A nanobody on the helices of a Clostridium tetani sigma factor

The surface covered by the binder is a run of helices on the target, the RNA polymerase sigma factor from Clostridium tetani, or possibly one domain of it. Greasy and aromatic side chains form the middle of this patch, with acidic and amide groups around them. Sigma factors guide RNA polymerase to the promoters where transcription begins. The structures and binding effects described here are all computed; none has been measured. The binder is a nanobody, and its residues are numbered straight along the chain, not by an antibody scheme.

Target sequence: MMLNRNKNKDKSKHFNQLVSMIWPDVVKYIFSITKNETLTEDVLQNTLIIAYKNFSKLKDIDKFKSWVFTIARRESITLIKKYKREVTIKNNIIEIIPDENFSLPEQCILREELIML
Starting binder sequence: QVQLVESGGGLVQAGGSLRLSCAVSGRTFRVGSMGWFRQAPGKEREFVAGINVYLGSTYVADSAKGRFTISRDNAKNSVYLQMDSLKPEDTALYYCAAANNRLPEDGFTPERFDYWGQGTQVTVSS

This is the structural model for those sequences.
């Protein structure tokens, strides 16, 4: 019990140091995907919570940055999809997007912008 | 780009309580650390309490442990300092501070913080 408490304190200190080293890059990366300051804050929150919970499972500390970026990318995509769905429902307009257009995000962005206007 | 505005200071009798508020505005998504500092006349600004903005862990100076609690309300974009069991030696100008691109580490010092509020006066009478 006492040993586990010391390991958790060391974990928190070590994690905070590593995150602080990559912070500008992580924030810039998330923003490049979301293009939205509020979504960036939400994604960063989720990313850091997930990363902290799983930090002890990371075997190779030299991969910390790429590991966090992987989480950040997944969380960015997830929250963008949630945001677009909520805006579409709020505007009382639901469009059926063909499965073949999943690789055309610009087309989806244009439809979302038209719905929001 | 981050603006901090403190409120909630005032005059209180020893043993009383106050709650300080810090309203945060501007481009806050880079802010990883926030805290409260205080400065009595003729003394250096000293750390009181701090918070990890994203993970929520809190830090309190030894002189305030058990008496002061820092918290954050993401929805209102505000940070609070609940001060209980106030003593005359708590009399000071209290500042809210924020740090870009940094989560809290050991040692919260003023030079680690990029943005500061104007301060709110807390006066504790005997």
């Amino acid at each position: 019990m006492m040993l586990n408490r010391n390991k958790n304190k060391d974990k928190s200190k070590h994690f905070n140091q590593l995150v602080s080293m990559i912070w500008p890059d992580v924030v810039k990366y998330i923003f490049s995907i979301t293009k939205n300051e509020t979504l960036t804050e939400d994604v960063l929150q989720n990313t850091l919570i997930i990363a902290y919970k799983n930090f002890s499972k990371l075997k190779d500390i030299d991969k910390f940055k790429s590991w966090v970026f992987t989480i950040a990318r997944r969380e960015s995509i997830t929250l963008i999809k949630k945001y677009k769905r909520e805006v579409t429902i709020k505007n009382n307009i639901i469009e059926i997007i063909p499965d073949e257009n999943f690789s055309l995000p610009e087309q989806c962005i244009l439809r979302e912008e038209l719905i929001m206007l | 780009q981050v603006q901090l505005v403190e409120s909630g200071g005032g005059l209180v009798q020893a043993g009383g309580s106050l709650r300080l508020s810090c309203a945060v505005s501007g481009r806050t998504f880079r802010v990883g650390s926030m805290g409260w500092f205080r400065q009595a006349p003729g003394k250096e600004r000293e750390f009181v309490a701090g918070i990890n903005v994203y993970l929520g862990s809190t830090y309190v100076a030894d002189s305030a442990k058990g008496r002061f609690t820092i918290s954050r309300d993401n929805a209102k974009n505000s940070v609070y300092l609940q001060m209980d069991s106030l003593k005359p030696e708590d009399t000071a100008l209290y500042y809210c501070a924020a740090a870009n691109n940094r989560l809290p580490e050991d040692g919260f010092t003023p030079e680690r913080f990029d943005y500061w509020g104007q301060g709110t006066q807390v006066t504790v009478s005997s």

In the starting model, the first binder loop (CDR1) faces the target's acidic side: Arg27 forms a salt bridge with Glu37, Thr28 hydrogen-bonds to Glu41, and Phe29 lies against Val27, Glu37, Thr40 and Glu41. The second loop (CDR2) places Tyr54 on Trp23, Leu44, Gln45 and Leu48 of the target, and Leu55 on Phe15, Leu48 and Ile49. The third loop (CDR3) brings Asn101 and Leu103 to Trp23, and Glu105 to Gln17. This design is the first incumbent, and each variant below is compared with the incumbent of its moment.

Q: Binder residue Asp106, in CDR3, has no lasting contact with the target. Assuming the Asp106Trp variant were built, would it beat the incumbent at binding the target?

A: Probably not; it is predicted to fall short, and the incumbent stays. The model finds no reliable placement for this variant, so contacts cannot explain the result. Perhaps a large, greasy ring suits this spot less well than a small charged group.

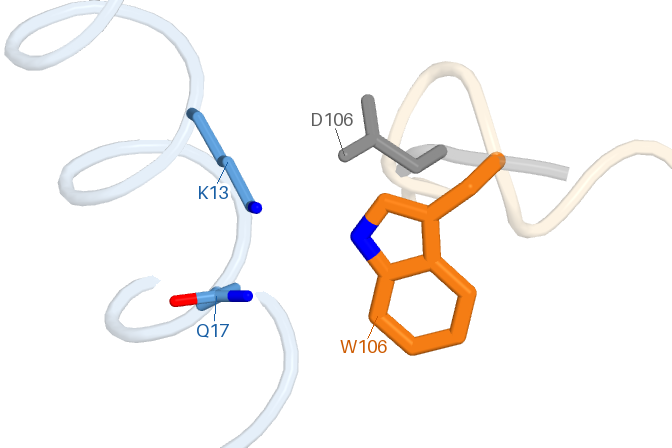
Asp106Trp laid onto the earlier design's pose, with the old side chain in gray, the new one in orange, and target residues Lys13 and Gln17 in blue. Throughout, dashed lines are the polar contacts of just the one model drawn; the description keeps to bonds found in a majority of the models.

Q: In CDR1, Arg27 pairs with the target's Glu37, while Val31 has no steady partner. In CDR3, Glu105 rests on Gln17. After Arg27Lys + Val31Ile + Glu105Asn, does binding to the target go down?

A: Yes, it is predicted to go down, and the incumbent is kept. No trustworthy pose emerges, so the new contacts are unknown. Lysine keeps the positive charge at 27 and asparagine removes the negative one at 105, but the trio cannot show which mutation matters.

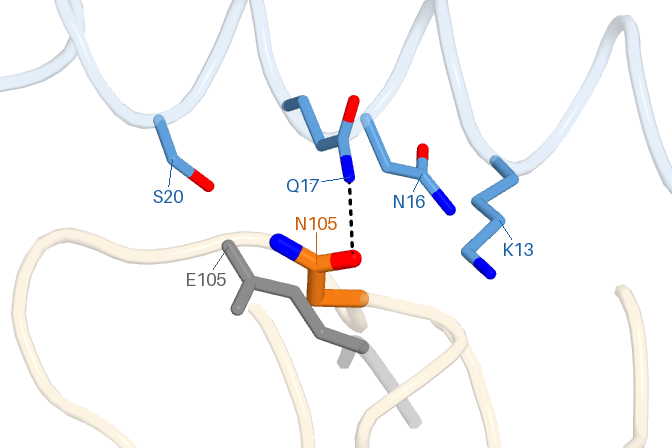
The Glu105Asn mutation, drawn with target residues Lys13, Asn16, Gln17 and Ser20.

Q: Arg30 lies on the target's Val27. Tyr54 covers Trp23, Leu44, Gln45 and Leu48, and its backbone hydrogen-bonds to Gln45. Ala99 makes no steady contact. In the computational model, does Arg30Gly + Tyr54Arg + Ala99Ser tighten or loosen the complex?

A: It loosens the modelled complex, and the incumbent remains. The variant's own contacts cannot be read with confidence. One plausible factor is that a charged, flexible arginine matches Trp23 and the leucines less well than tyrosine's ring, though the other two mutations may contribute.

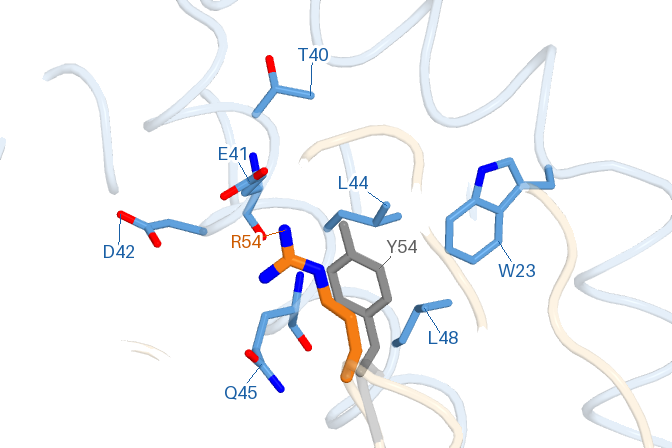
Tyr54Arg laid onto the earlier design's pose, near target residues Trp23, Thr40, Glu41, Asp42, Leu44, Gln45 and Leu48.

Q: Gly32, in CDR1, grazes the target's Trp23, Tyr54 sits in the same contacts as before, and Asp106 is free of the target. What does Gly32Ser + Tyr54Leu + Asp106Val do to the strength of the complex?

A: It is predicted to weaken it, so the incumbent holds. Again the model offers no dependable pose. Leucine is greasy but lacks an aromatic ring to set against Trp23, which may be part of the cost; the three mutations cannot be separated.

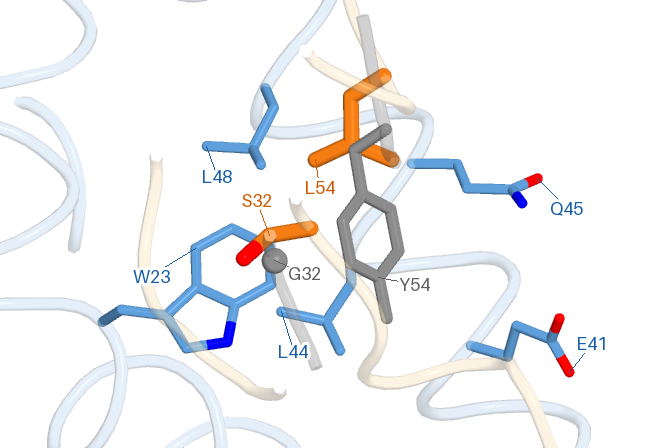
Tyr54Leu and Gly32Ser, shown with target residues Trp23, Glu41, Leu44, Gln45 and Leu48.

Q: Thr109, late in CDR3, does not touch the target. Assuming the Thr109Val variant were built, would it beat the incumbent?

A: Most likely, yes: it is predicted to bind better, and Thr109Val is carried forward in a new incumbent. Val109 does not reach the target either. The model even loses the hydrogen bonds to Glu41 from Thr28 and from the backbone of Phe29. The contacts therefore do not explain the gain, which may come from within the binder itself.

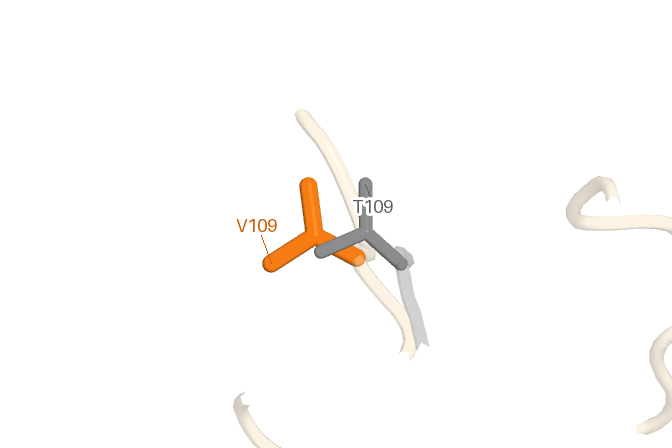
The Thr109Val mutation, with no target residue close enough to be drawn.

Q: In this incumbent, Asn52 skims the target's Asn16. Tyr54 covers Trp23, Glu41, Leu44, Gln45 and Leu48, with its backbone bonded to Gln45, and Leu55 lies on Phe15, Leu48, Ile49 and Tyr52. After Asn52Leu + Tyr54Phe + Leu55Ile, does binding go down?

A: Yes, and by a large predicted margin; the incumbent stays. There is no reliable pose from which to read a cause. Asn52Leu does put a greasy group near the polar Asn16, a possible mismatch, but the trio hides each mutation's share.

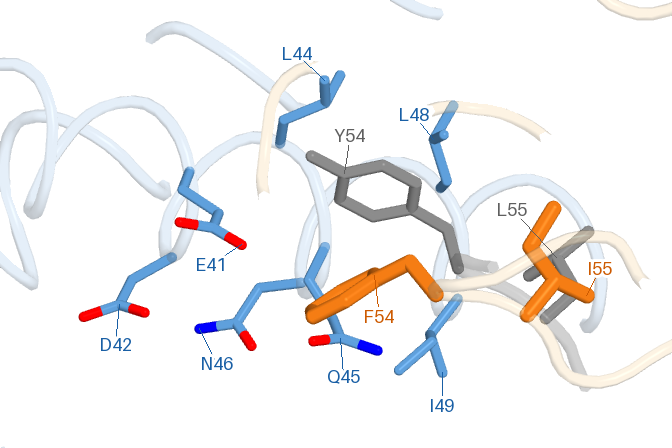
Tyr54Phe and Leu55Ile laid onto the earlier design's pose, near target residues Glu41, Asp42, Leu44, Gln45, Asn46, Leu48 and Ile49.

Q: Val31 and Ser33, both in CDR1, have no steady target contact, and Arg102 in CDR3 merely brushes Ser20 and Trp23. In the computational model, does Val31Leu + Ser33Ala + Arg102Tyr tighten or loosen the complex?

A: It tightens the modelled complex by a large margin, and all three mutations join Thr109Val in the new incumbent. Tyr102 now hydrogen-bonds to the target's Asn16 and lies against Asn16, Val19, Trp23 and Leu48. Leu31 just reaches Trp23, and Ala33 touches nothing on the target. Nearby, Asn101 trades its hydrogen bond to Trp23 for one to the backbone of Ser20, and Leu103 gives up Asn16 and Val19. Tyrosine probably suits this spot because it is both aromatic and polar, but the gain belongs to the trio.

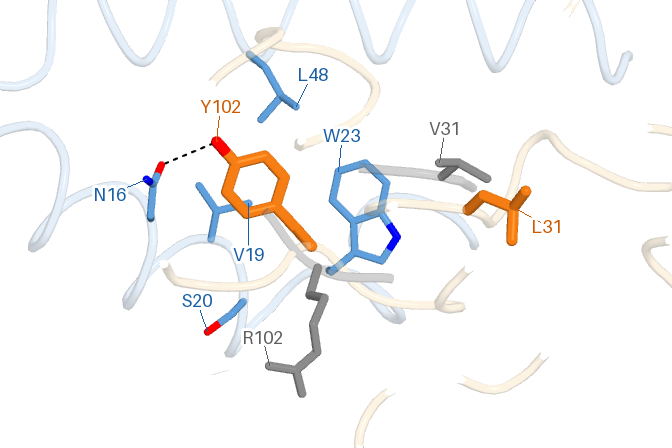
Arg102Tyr and Val31Leu, shown with target residues Asn16, Val19, Ser20, Trp23 and Leu48.

Q: Leu31 and Asn100 each lightly touch the target's Trp23, and Leu55 lies on Phe15, Leu48, Ile49 and Tyr52. What does Leu31Met + Leu55Trp + Asn100Ile do to the strength of the complex?

A: It is predicted to weaken it greatly, leaving the incumbent in place. With no confident placement, the contacts give no explanation. Tryptophan is much larger than leucine and may not fit at 55, but this variant does not test that alone.

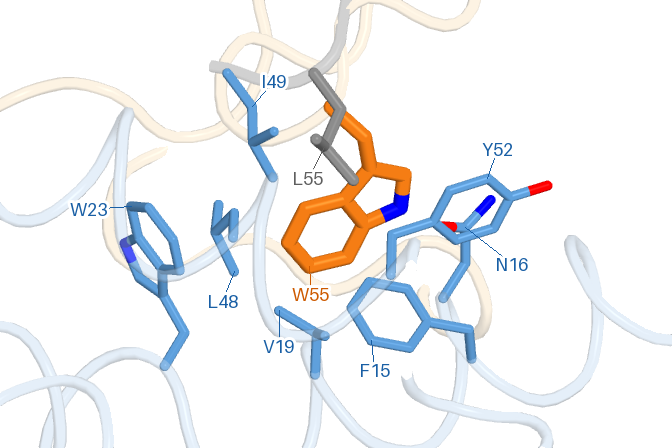
Leu55Trp laid onto the earlier design's pose, near target residues Phe15, Asn16, Val19, Trp23, Leu48, Ile49 and Tyr52.

Q: Arg30 hydrogen-bonds through its backbone to the target's Trp23, while Tyr54 and Leu55 hold their broad CDR2 contacts. Assuming the Arg30Leu + Tyr54Glu + Leu55Gly variant were built, would it beat the incumbent?

A: Probably not; it is expected to fall far short, and the incumbent stays. The whole pose shifts. Glu54 keeps Trp23, Leu44 and Gln45 but loses Glu41, Leu48 and the backbone bond; Gly55 only skims Leu48, and Leu30 only grazes Trp23 and Val27. A likely contributor is that glycine has no side chain to cover the greasy patch.

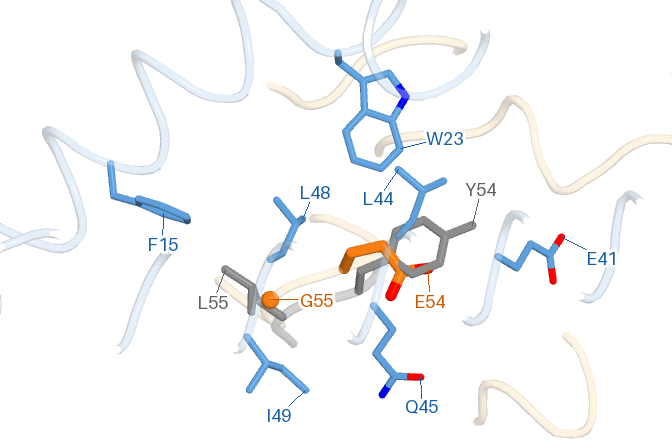
Tyr54Glu and Leu55Gly, shown with target residues Phe15, Trp23, Glu41, Leu44, Gln45, Leu48 and Ile49.

Q: Thr28 hydrogen-bonds to the target's Glu41, and Gly32 and Asn100 brush Trp23. After Thr28Tyr + Gly32Phe + Asn100Phe, does binding go down?

A: Yes, it is predicted to go down sharply, and the incumbent is unchanged. The pose is too uncertain to interpret. Three small or medium residues become bulky aromatics at once, so crowding is a reasonable guess, with no way to say where.

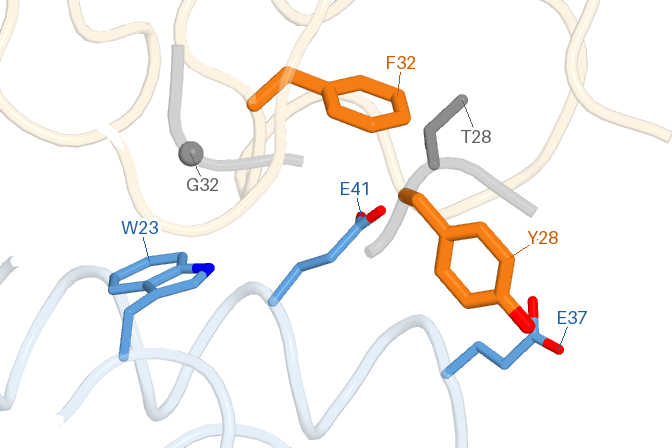
Thr28Tyr and Gly32Phe laid onto the earlier design's pose, near target residues Trp23, Glu37 and Glu41.

Q: Leu55 lies on the target's Phe15, Leu48, Ile49 and Tyr52. In the computational model, does Leu55Trp, made alone, tighten or loosen the complex?

A: It loosens the modelled complex, and the incumbent stays. Trp55 keeps Ile49 and Tyr52 but loses Phe15 and Leu48, and Asn101 loses its hydrogen bond to the backbone of Ser20. The larger ring system probably fits this greasy site less well than leucine.

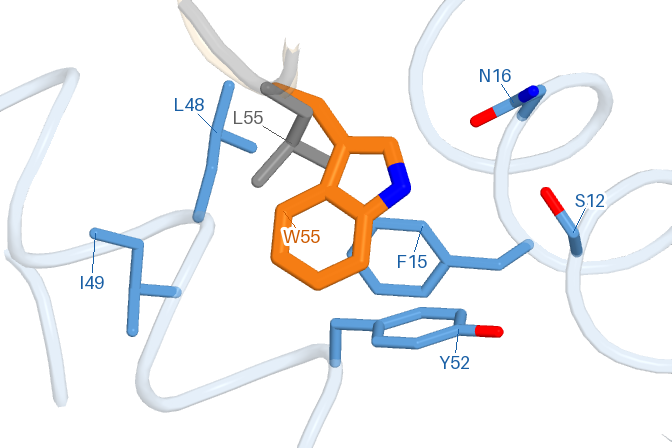
The Leu55Trp mutation, drawn with target residues Ser12, Phe15, Asn16, Leu48, Ile49 and Tyr52.

Q: Arg30 bonds through its backbone to the target's Trp23, Tyr54 covers Trp23, Glu41, Leu44, Gln45 and Leu48, and Tyr59 hydrogen-bonds to Asn16. What does Arg30Trp + Tyr54Trp + Tyr59Gln do to the strength of the complex?

A: It is predicted to weaken it greatly, so the incumbent stands. Trp30 now lies on Val27 without the bond to Trp23. Trp54 keeps its backbone bond to Gln45 but no longer covers Gln45 or Leu48, and Gln59 has no steady contact. The missing polar link to Asn16 may contribute, though the three effects are mixed.

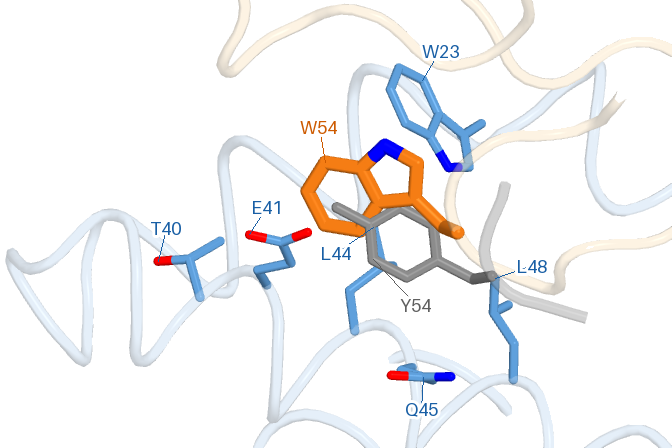
The Tyr54Trp mutation, drawn with target residues Trp23, Thr40, Glu41, Leu44, Gln45 and Leu48.

Q: Ser57, in CDR2, has no steady contact with the target. Assuming the Ser57Asn variant were built, would it beat the incumbent?

A: Probably not; the two are predicted to be about even, and the incumbent is kept. Asn57 only skims the target's Asn16, likely too light a touch to matter.

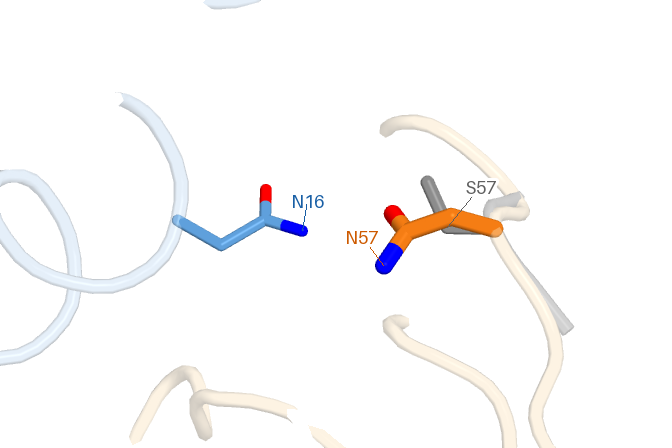
The Ser57Asn mutation, drawn with target residue Asn16.

Q: Asn100 grazes the target's Trp23. Tyr102 hydrogen-bonds to Asn16 and lies on Asn16, Val19, Trp23 and Leu48, while Gly107 is free of the target. After Asn100Arg + Tyr102Trp + Gly107Ser, does binding go down?

A: Yes, it is predicted to go down, and the incumbent stays. Yet Trp102 keeps all of those contacts and adds Ser20, and the backbone of Arg100 hydrogen-bonds to Trp23. Asn101 does lose its bond to the backbone of Ser20. Overall, the contacts do not account for the decline.

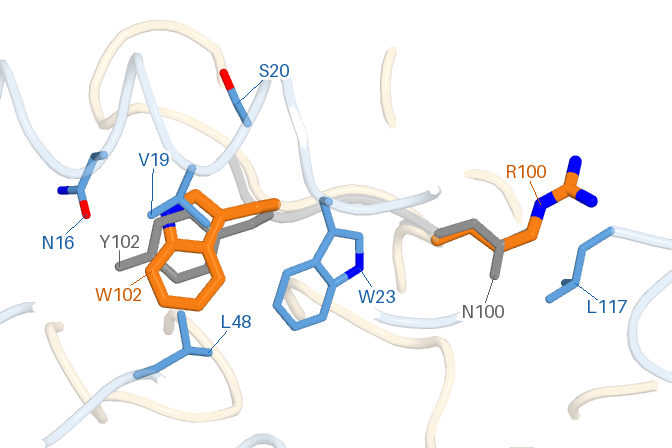
Tyr102Trp and Asn100Arg, shown with target residues Asn16, Val19, Ser20, Trp23, Leu48 and Leu117.

Q: Tyr54 covers the target's Trp23, Glu41, Leu44, Gln45 and Leu48, with its backbone bonded to Gln45. In the computational model, does Tyr54His, made alone, tighten or loosen the complex?

A: Neither, to any clear degree: the modelled strength is about the same, and the incumbent stays. His54 still covers Trp23, Leu44, Gln45 and Leu48, but loses Glu41 and the backbone bond. Elsewhere, the backbone of Phe29 gains a bond to Glu41 and Asn101 loses its bond to Ser20. Histidine's smaller aromatic ring probably preserves enough of the central contact.

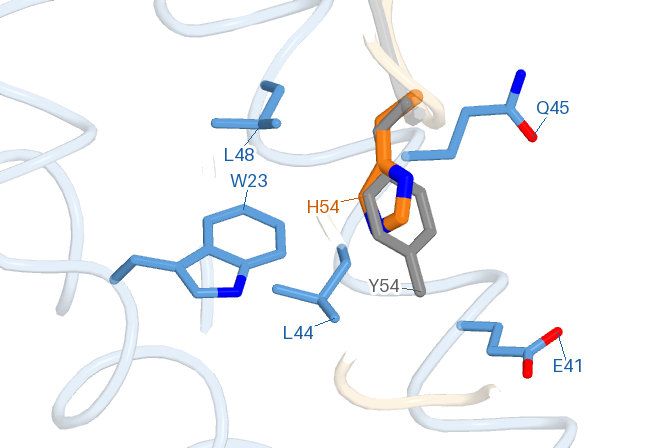
The Tyr54His mutation, drawn with target residues Trp23, Glu41, Leu44, Gln45 and Leu48.

Q: Thr28 hydrogen-bonds to the target's Glu41. What does Thr28Lys do to the strength of the complex?

A: Nothing notable is predicted, and the incumbent remains. Lys28 replaces the hydrogen bond with a salt bridge to Glu41, while Asn101 loses its bond to the backbone of Ser20. Positive charge suits this acidic neighbor, but it seems to do no more for binding than threonine does.

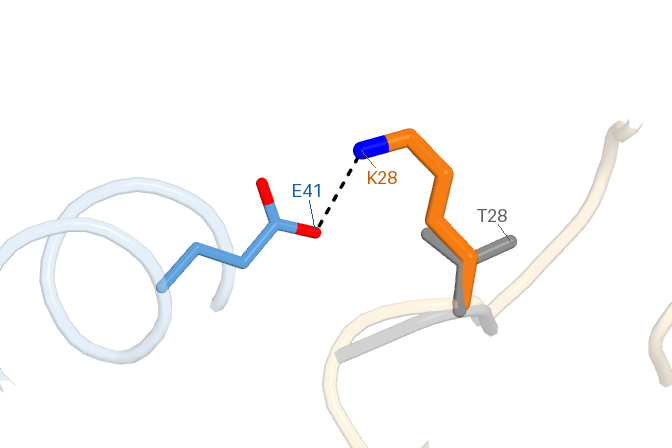
The Thr28Lys mutation, drawn with target residue Glu41.

Q: Leu31 and Gly32 skim the target's Trp23, and Leu55 covers Phe15, Leu48, Ile49 and Tyr52. Assuming the Leu31Phe + Gly32Asn + Leu55Thr variant were built, would it beat the incumbent?

A: Probably not; it is predicted to fall far short, and the incumbent holds. No clear pose is available. Threonine is smaller and more polar than leucine, so it may cover the greasy patch poorly, but the other mutations could matter as well.

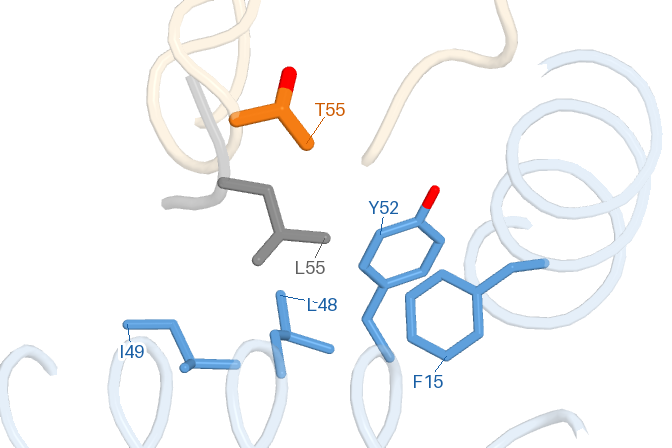
The Leu55Thr mutation, drawn with target residues Phe15, Leu48, Ile49 and Tyr52.

Q: Arg27 forms a salt bridge with the target's Glu37, Arg30 bonds through its backbone to Trp23, and Tyr102 holds Asn16, Val19, Trp23 and Leu48. After Arg27Pro + Arg30Lys + Tyr102Gly, does binding go down?

A: Yes, a large drop is predicted, and the incumbent is unchanged. The model gives no reliable new contacts. Proline cannot supply the charge that faces Glu37, and glycine has no ring to replace tyrosine's; either loss could contribute.

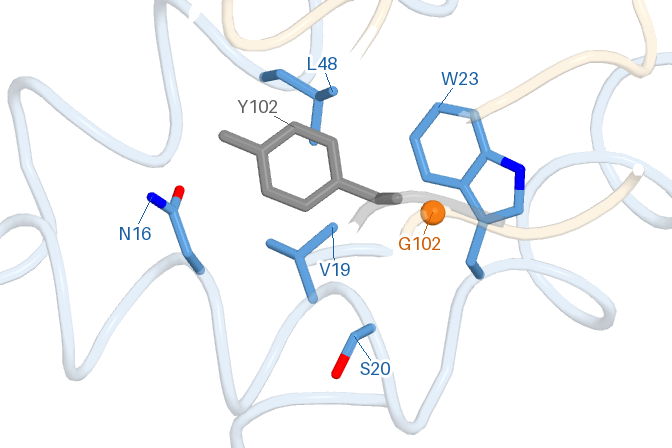
The Tyr102Gly mutation, drawn with target residues Asn16, Val19, Ser20, Trp23 and Leu48.

The overall best is therefore the incumbent carrying Val31Leu + Ser33Ala + Arg102Tyr + Thr109Val. It is predicted to bind far better than the starting design, though its modelled interface is only moderately certain.

Best binder sequence: QVQLVESGGGLVQAGGSLRLSCAVSGRTFRLGAMGWFRQAPGKEREFVAGINVYLGSTYVADSAKGRFTISRDNAKNSVYLQMDSLKPEDTALYYCAAANNYLPEDGFVPERFDYWGQGTQVTVSS

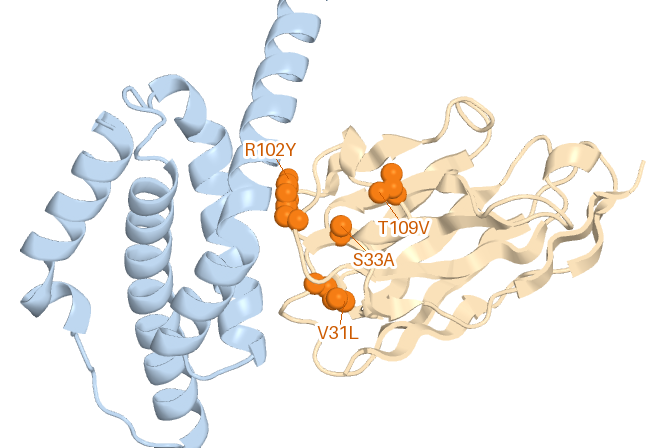
The whole final complex, with the target in pale blue, the binder in pale orange, and the side chains that differ from the start as orange spheres.

What does this target want from a binder? The predictions favor a greasy and aromatic center with polar and charged contacts around it. At 55, leucine is the best choice seen: tryptophan is predicted to be worse even alone, and isoleucine, glycine and threonine appear only in losing groups. At 54, an aromatic ring that covers Trp23, Leu44 and Leu48 looks useful. Tyrosine and histidine come out level, while arginine, leucine, phenylalanine, glutamate and tryptophan all sit in losing groups, so their individual effects stay open.

At 102, tyrosine combines ring contacts with a hydrogen bond to Asn16 and belongs to the most helpful group of mutations. Tryptophan and glycine there occur only in weaker groups. Tyr59 offers a second bond to Asn16 and seems worth keeping, although its loss is never tested alone.

Toward the acidic side, the model favors arginine at 27, facing Glu37, and either threonine or lysine at 28, facing Glu41. Phe29 covers the greasy and acidic residues between them and is never mutated. Arg30 is also best left alone, since every group that replaces it is predicted to do worse.

Valine at 109 helps on its own without touching the target, a reminder that contacts do not tell the whole story. What the predictions advise against is tryptophan at 55 or 106 and, more tentatively, added bulk at 28, 32 and 100, or the loss of the side chain at 55 or 102.